Q: An arginine stands out from a target helix, with acidic residues beside it. What protein is this?

A: A tautomerase family protein from Hydrogenophaga, possibly one domain of it. All structures and outcomes here come from computer prediction, not from measurement.

Q: The target sequence is MPIIKFHVPDHPADDQALAQMADRIHEVCVGALQAQPDAIQLLIVPSRVLCGQPVYIEVLYREQPHRNAPVMAQLMQVLAAQSQAVFGATPRIRCIAVDQRLLHALH

The starting design, an 83-residue helical minibinder, is SEREERQARLILARWQALSLFATAVDLARQALRESRRSMGSEEYEAARFRLDEMERILAPIRRYLRREARRNPAFRELTRDND

What does the first trial do, with alanine in place of the binder's Glu34?

A: Glu34, in the first helix, has no steady target contact. Predicted binding is about the same. Alanine makes no contact either, and the starting design stays.

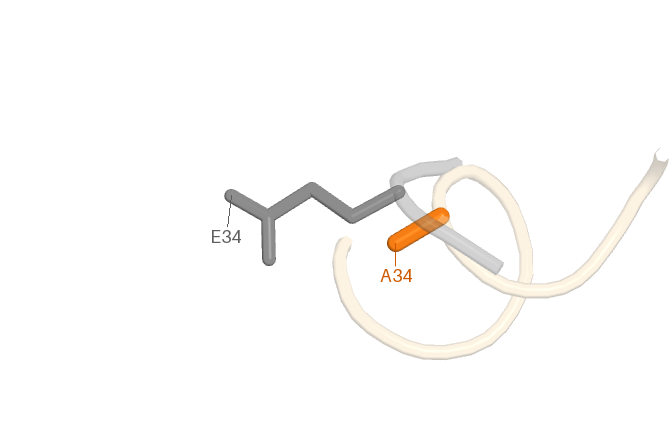
Alanine in place of Glu34, with no target residue near enough to draw; close-ups show old side chains gray, new ones orange and target residues blue. Each close-up shows one of several predicted models, with close polar atoms joined by dashes; the discussion ignores those that don't recur across predictions.

Q: What about proline in place of Asp26 and glutamate in place of Asp81?

A: Asp26, in the first helix, forms a salt bridge with target Arg24 and touches Ala81. Asp81, near the binder's end, hydrogen-bonds through its backbone to target Gln64. The pair is predicted to impair binding. Glutamate gains salt bridges to target Arg62 and Arg67, but proline loses the one to Arg24 and may distort the helix.

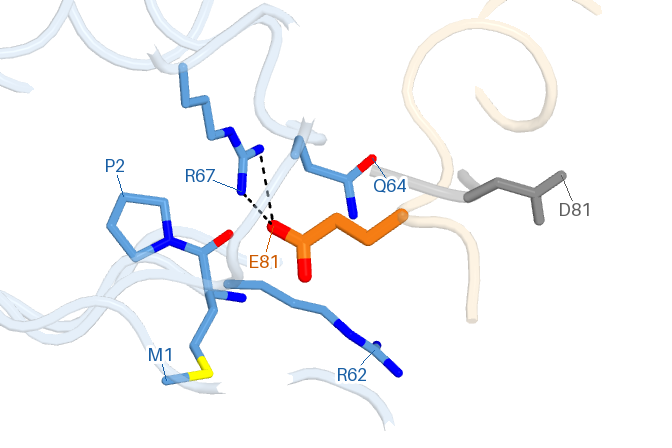
Glutamate in place of Asp81, with target Met1, Arg62, Gln64 and Arg67.

Q: Valine in place of Trp15?

A: This first-helix tryptophan lies against target Glu27 and Val30 and hydrogen-bonds to the Glu27 backbone. The substitution is predicted to impair binding. Valine reaches only Val30, probably because it is short, and it has no side-chain hydrogen-bond donor.

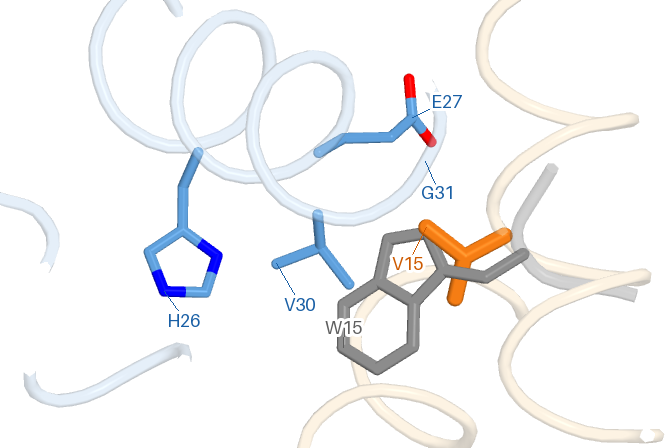
Valine in place of Trp15, with target Glu27 and Val30.

Q: Histidine in place of Phe75, with asparagine in place of Asp83?

A: Phe75, in the third helix, rests on target Pro37. The terminal Asp83 nestles against target Met1, Ala35 and Ala39, hydrogen-bonds to Gln36 and Arg62, and pairs with Arg67. Together the substitutions are predicted to impair binding severely. The complex is too uncertain to read contacts from. Losing either the acidic side chain or the hydrophobic ring could be responsible.

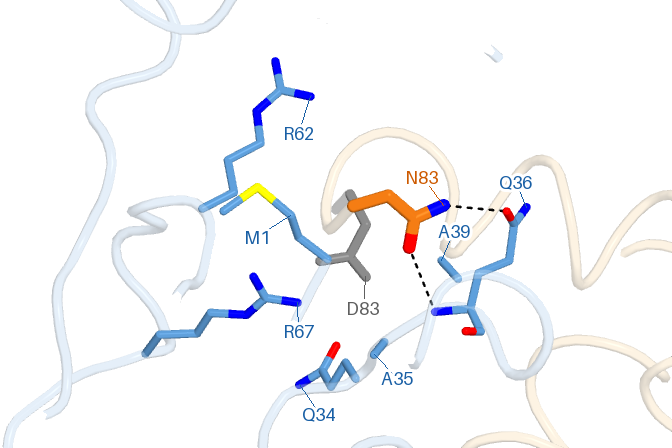
Asparagine in place of Asp83, with target Met1, Gln36, Arg62 and Arg67.

Q: Arginine in place of Gln16?

A: Gln16, in the first helix, touches target Gly31. Predicted binding hardly changes. Arginine keeps that contact and adds a hydrogen bond to the Gly31 backbone, so a flexible polar side chain seems tolerated.

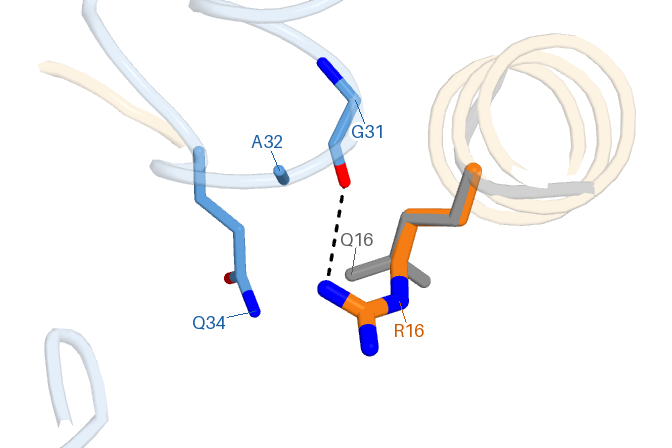
Arginine in place of Gln16, with target Gly31, Ala32 and Gln34.

Q: Valine in place of Ala22 and tyrosine in place of the binder's Arg62?

A: Ala22 touches target Arg24. Arg62, in the second helix, lies along target Asp23 and Arg24 and forms a salt bridge with Glu27. This trial is predicted to impair binding. Tyrosine merely touches Glu27, and although valine still meets Arg24, binder Asp26 loses its salt bridge there. Crowding or lost charge pairing could explain it.

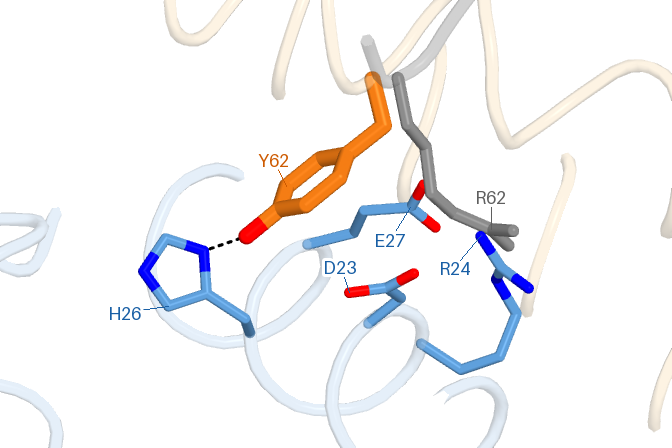
Tyrosine in place of binder Arg62, with target Asp23, Arg24 and Glu27.

Q: Tyrosine in place of Leu18 and phenylalanine in place of Leu20?

A: In the first helix, Leu18 sits against target Glu27, while Leu20 only grazes Gln74. The prediction is essentially unchanged. Tyrosine hydrogen-bonds to Glu27 and phenylalanine remains peripheral. Binder Trp15 loses its packing against Glu27, perhaps offsetting the gain.

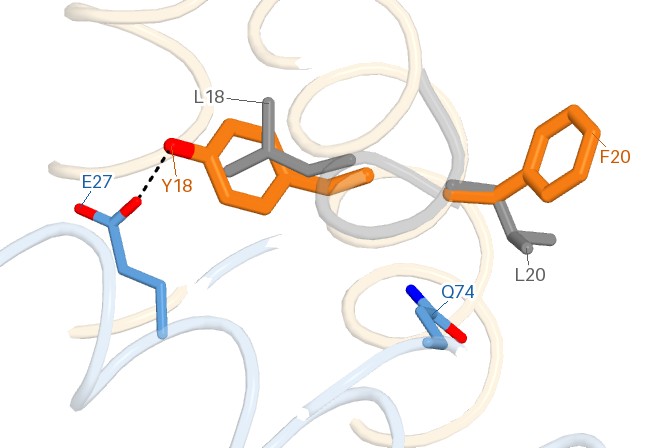
Tyrosine in place of Leu18 and phenylalanine in place of Leu20, with target Glu27 and Gln74.

Q: Phenylalanine in place of Trp15?

A: Tryptophan again starts against target Glu27 and Val30. The substitution is predicted to impair binding. Like valine, phenylalanine keeps only Val30, suggesting that the indole's reach and NH donor matter beyond simple hydrophobicity.

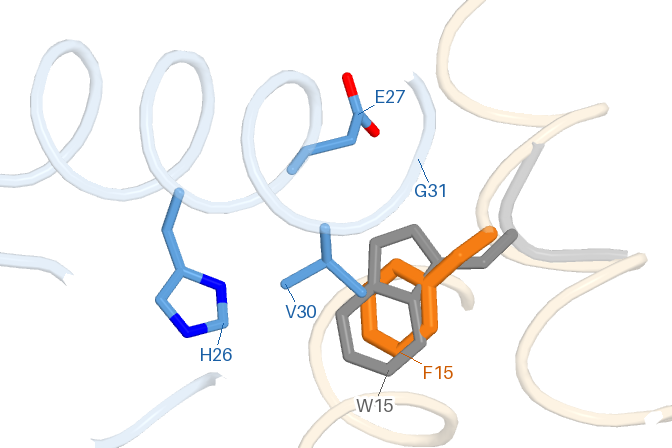
Phenylalanine in place of Trp15, with target Glu27 and Val30.

Q: Methionine in place of Gln30?

A: Gln30, in the first helix, has no lasting target contact. Methionine is predicted to improve binding, and this becomes the best design so far. It settles against target Ala81, while binder Thr23 gains contact with Val78. A flexible nonpolar side chain probably suits this small hydrophobic patch.

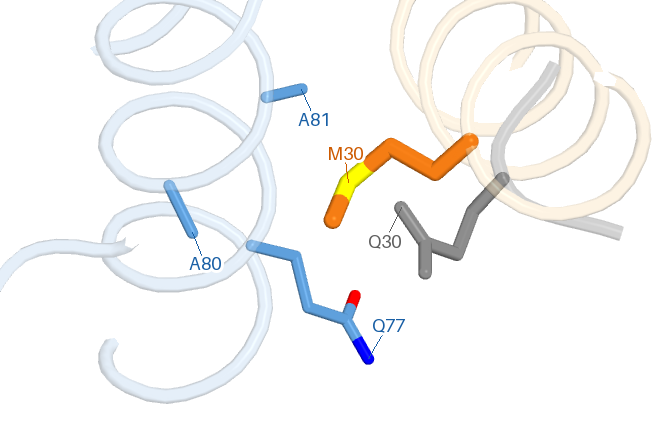
Methionine in place of Gln30, with target Gln77, Ala80 and Ala81.

Q: With Met30 carried forward, what about arginine in place of Leu58?

A: Leu58, in the second helix, has no steady target contact. The substitution is predicted to impair binding sharply. Arginine pairs with target Glu27 but brings positive charge near Arg24, and binder Ser19 and Thr23 lose hydrogen bonds to target Gln74. Repulsion, or disturbed packing within the binder, may outweigh the new salt bridge.

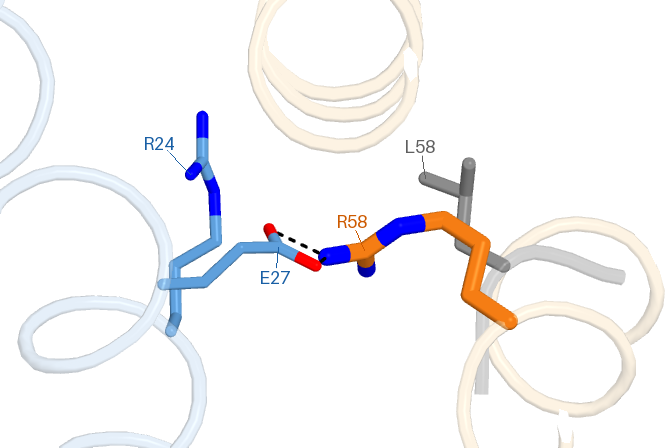
Arginine in place of Leu58, with target Arg24 and Glu27.

Q: Glutamate in place of Asp81, on its own?

A: Asp81 has its backbone hydrogen bond to target Gln64. Predicted binding stays level. Glutamate only brushes target Gln64 and Gln100, without the salt bridges seen earlier. That points to proline as the likelier problem in the earlier pair.

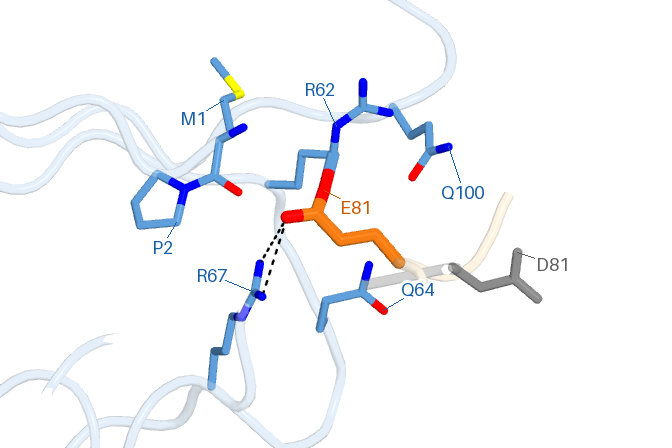
Glutamate in place of Asp81, with target Arg62, Gln64, Arg67 and Gln100.

Q: Glutamine in place of Arg76 and leucine in place of Asp81?

A: Arg76, in the third helix, forms a salt bridge with target Asp38, and Asp81 bonds to Gln64. These substitutions are predicted to impair binding. Leucine keeps the backbone bond, but glutamine only skims target Gln36, and binder Asn82 loses its bond to Gln64. Either change might unsettle the binder's tail.

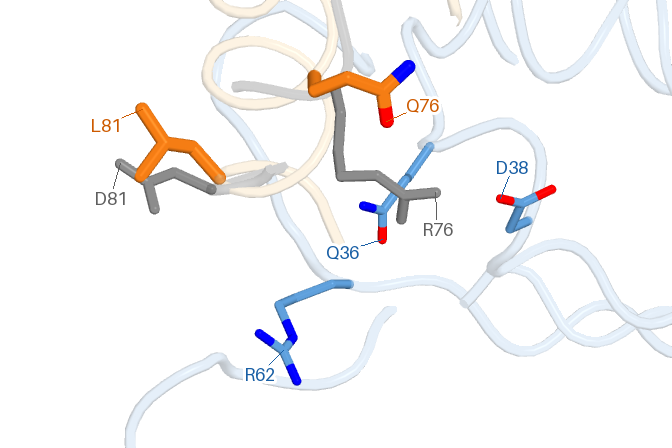
Glutamine in place of Arg76 and leucine in place of Asp81, with target Gln36, Asp38 and Arg62.

Q: Glutamate in place of Asp26 and phenylalanine in place of Arg66?

A: Asp26 meets target Arg24 and Ala81. Arg66, in the second helix, forms a salt bridge with target Asp23 and hydrogen bonds to Asp23 and His26. The combination is predicted to impair binding greatly. Glutamate keeps aspartate's contacts, but phenylalanine only rests on His26, and binder Thr23 and Met30 lose contact with target Val78 and Ala81. The longer acid may displace the helix, or the lost polar bonds may matter.

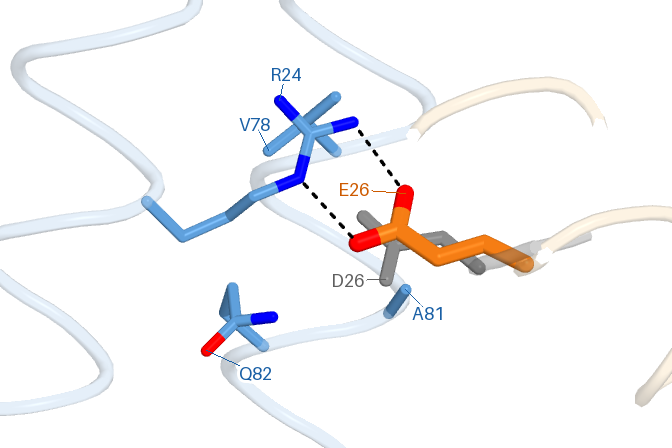
Glutamate in place of Asp26, with target Arg24, Val78, Ala81 and Gln82.

Q: Phenylalanine in place of Gln16?

A: Gln16 still touches target Gly31. Phenylalanine is predicted to impair binding by a wide margin. It covers Gly31 and Ala32, but binder Trp15 and Ser19 lose hydrogen bonds to target Glu27 and Gln74. Since arginine is tolerated, the likely trouble is a rigid ring wedged between the helices.

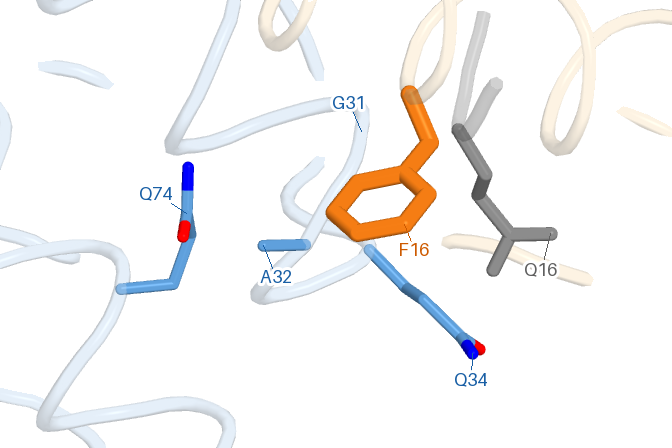
Phenylalanine in place of Gln16, with target Gly31, Ala32 and Gln74.

Q: Glycine in place of Ala22 and lysine in place of Arg76?

A: Ala22 touches target Arg24, and Arg76 pairs with Asp38. The two are predicted to improve binding, giving a new best design so far. Glycine's backbone hydrogen-bonds to Arg24, and binder Asp26 now also lies against that arginine. Lysine gives up the salt bridge and rests on target Gln36. Removing the methyl group plausibly makes room for Arg24, but neither substitution is tested alone.

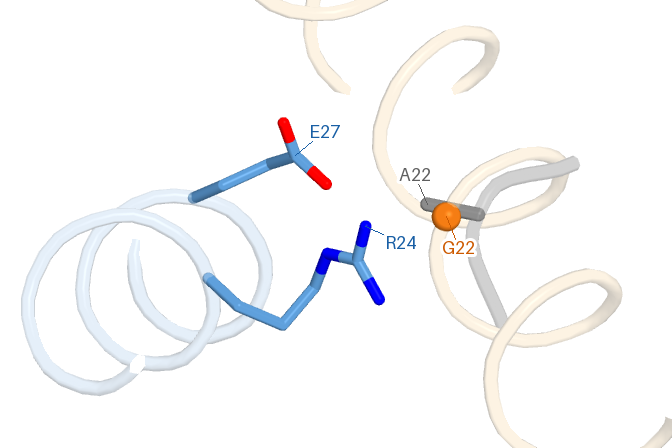
Glycine in place of Ala22, with target Arg24 and Glu27.

Q: With both carried forward, what about aspartate in place of Leu27?

A: Leu27, in the first helix, lies against target Gln77. The substitution is predicted to impair binding. Aspartate hydrogen-bonds to Gln77, which probably fails to repay the lost nonpolar packing and the cost of stripping water from a charge.

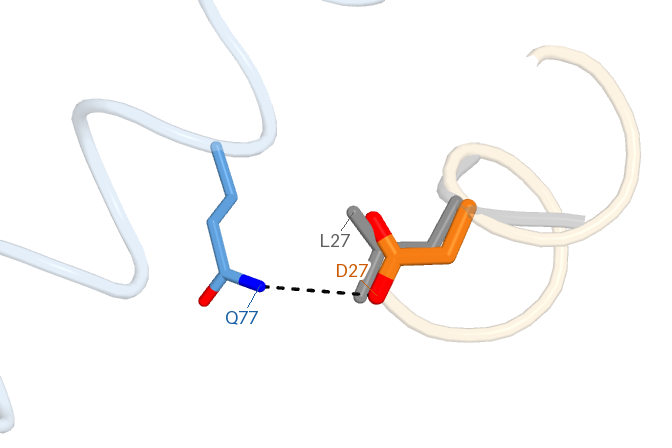
Aspartate in place of Leu27, with target Gln77.

Q: Proline in place of Ala13 and alanine in place of Phe49?

A: These residues, in the first and second helices, have no steady target contact. The pair is predicted to impair binding. The new residues make none either, so contacts offer no explanation. A kinked helix or poorer internal packing is possible.

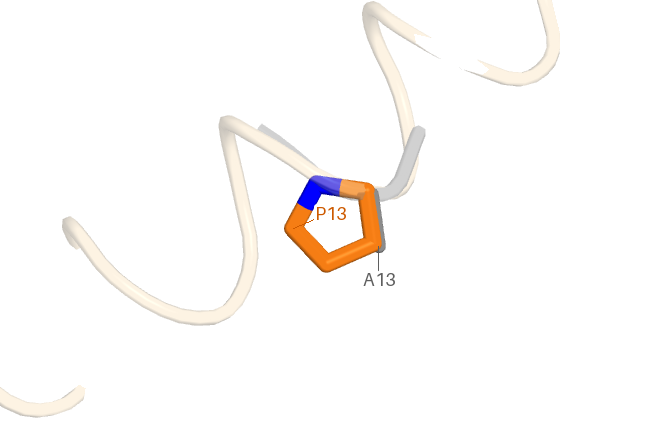
Proline in place of Ala13, with no target residue near enough to draw.

Q: Phenylalanine in place of Arg66, by itself?

A: In the best design so far, Arg66 retains just its salt bridge with target Asp23. Predicted binding is much the same. Phenylalanine only grazes target Pro37, so the bridge looks dispensable here. This casts suspicion on glutamate at 26 in the earlier pair, though Arg66 was more engaged in that design.

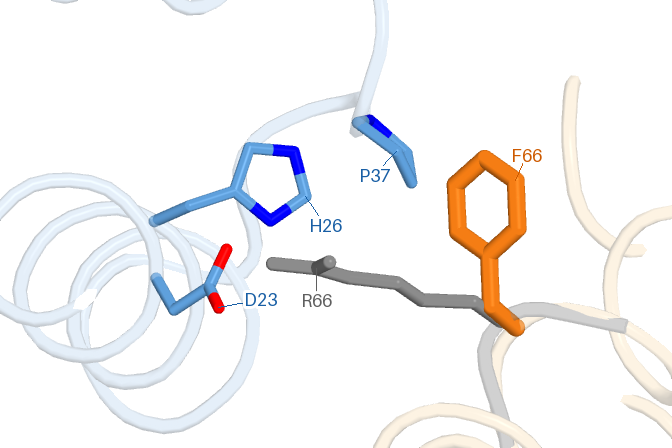
Phenylalanine in place of Arg66, with target Asp23, His26 and Pro37.

Q: Aspartate in place of Glu55 and isoleucine in place of Ala69?

A: Both sit in the second helix, where Glu55 forms a salt bridge with target Arg24 and Ala69 has no steady contact. The trial is predicted to impair binding. Aspartate keeps the bridge, isoleucine brushes target Pro37, and binder Arg62 and Lys76 lose contact with target Asp23 and Gln36. The helix may shift, but the cause is unclear.

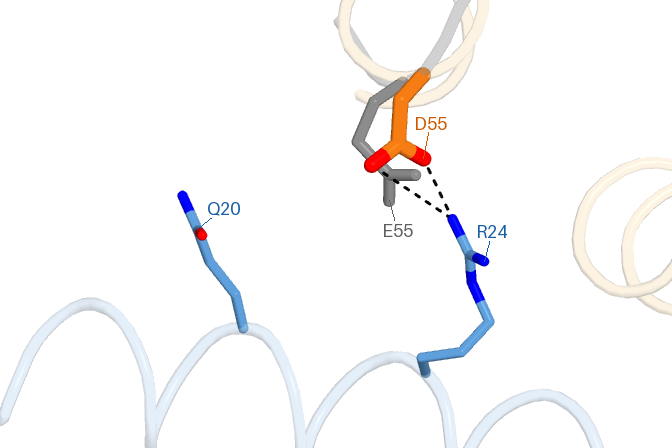
Aspartate in place of Glu55, with target Gln20 and Arg24.

Q: Which design is best overall?

A: The one carrying Gly22, Met30 and Lys76. It is predicted to bind far better than the start, with a confidently modelled interface. Its sequence is SEREERQARLILARWQALSLFGTAVDLARMALRESRRSMGSEEYEAARFRLDEMERILAPIRRYLRREARRNPAFKELTRDND

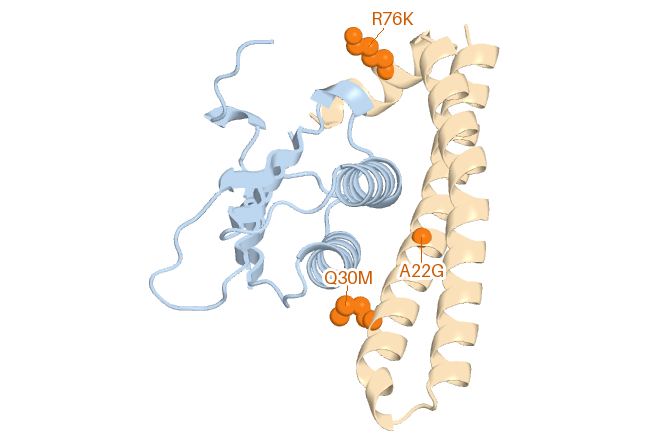
The final complex, target pale blue and binder pale orange, with changed side chains as orange spheres.

Q: What does this target want from a binder?

A: The predictions favor surrounding target Arg24 with acids, the binder's Asp26 and Glu55, and leaving it room at position 22, where glycine comes together with Lys76. They favor tryptophan at 15 against target Glu27 and Val30, a flexible polar residue at 16, and small hydrogen-bonding residues at 19 and 23 facing target Gln74. Nonpolar Leu27 and Met30 suit target Gln77 and Ala81.

Binder Arg62 pairs with target Glu27, Phe75 covers Pro37, and the terminal Asp83 meets Arg67. All three seem worth keeping, though they are changed only in pairs.

The predictions argue against a smaller hydrophobic residue at 15, a rigid ring at 16, an acid at 27, extra positive charge near target Arg24 and, less certainly, proline in the first helix.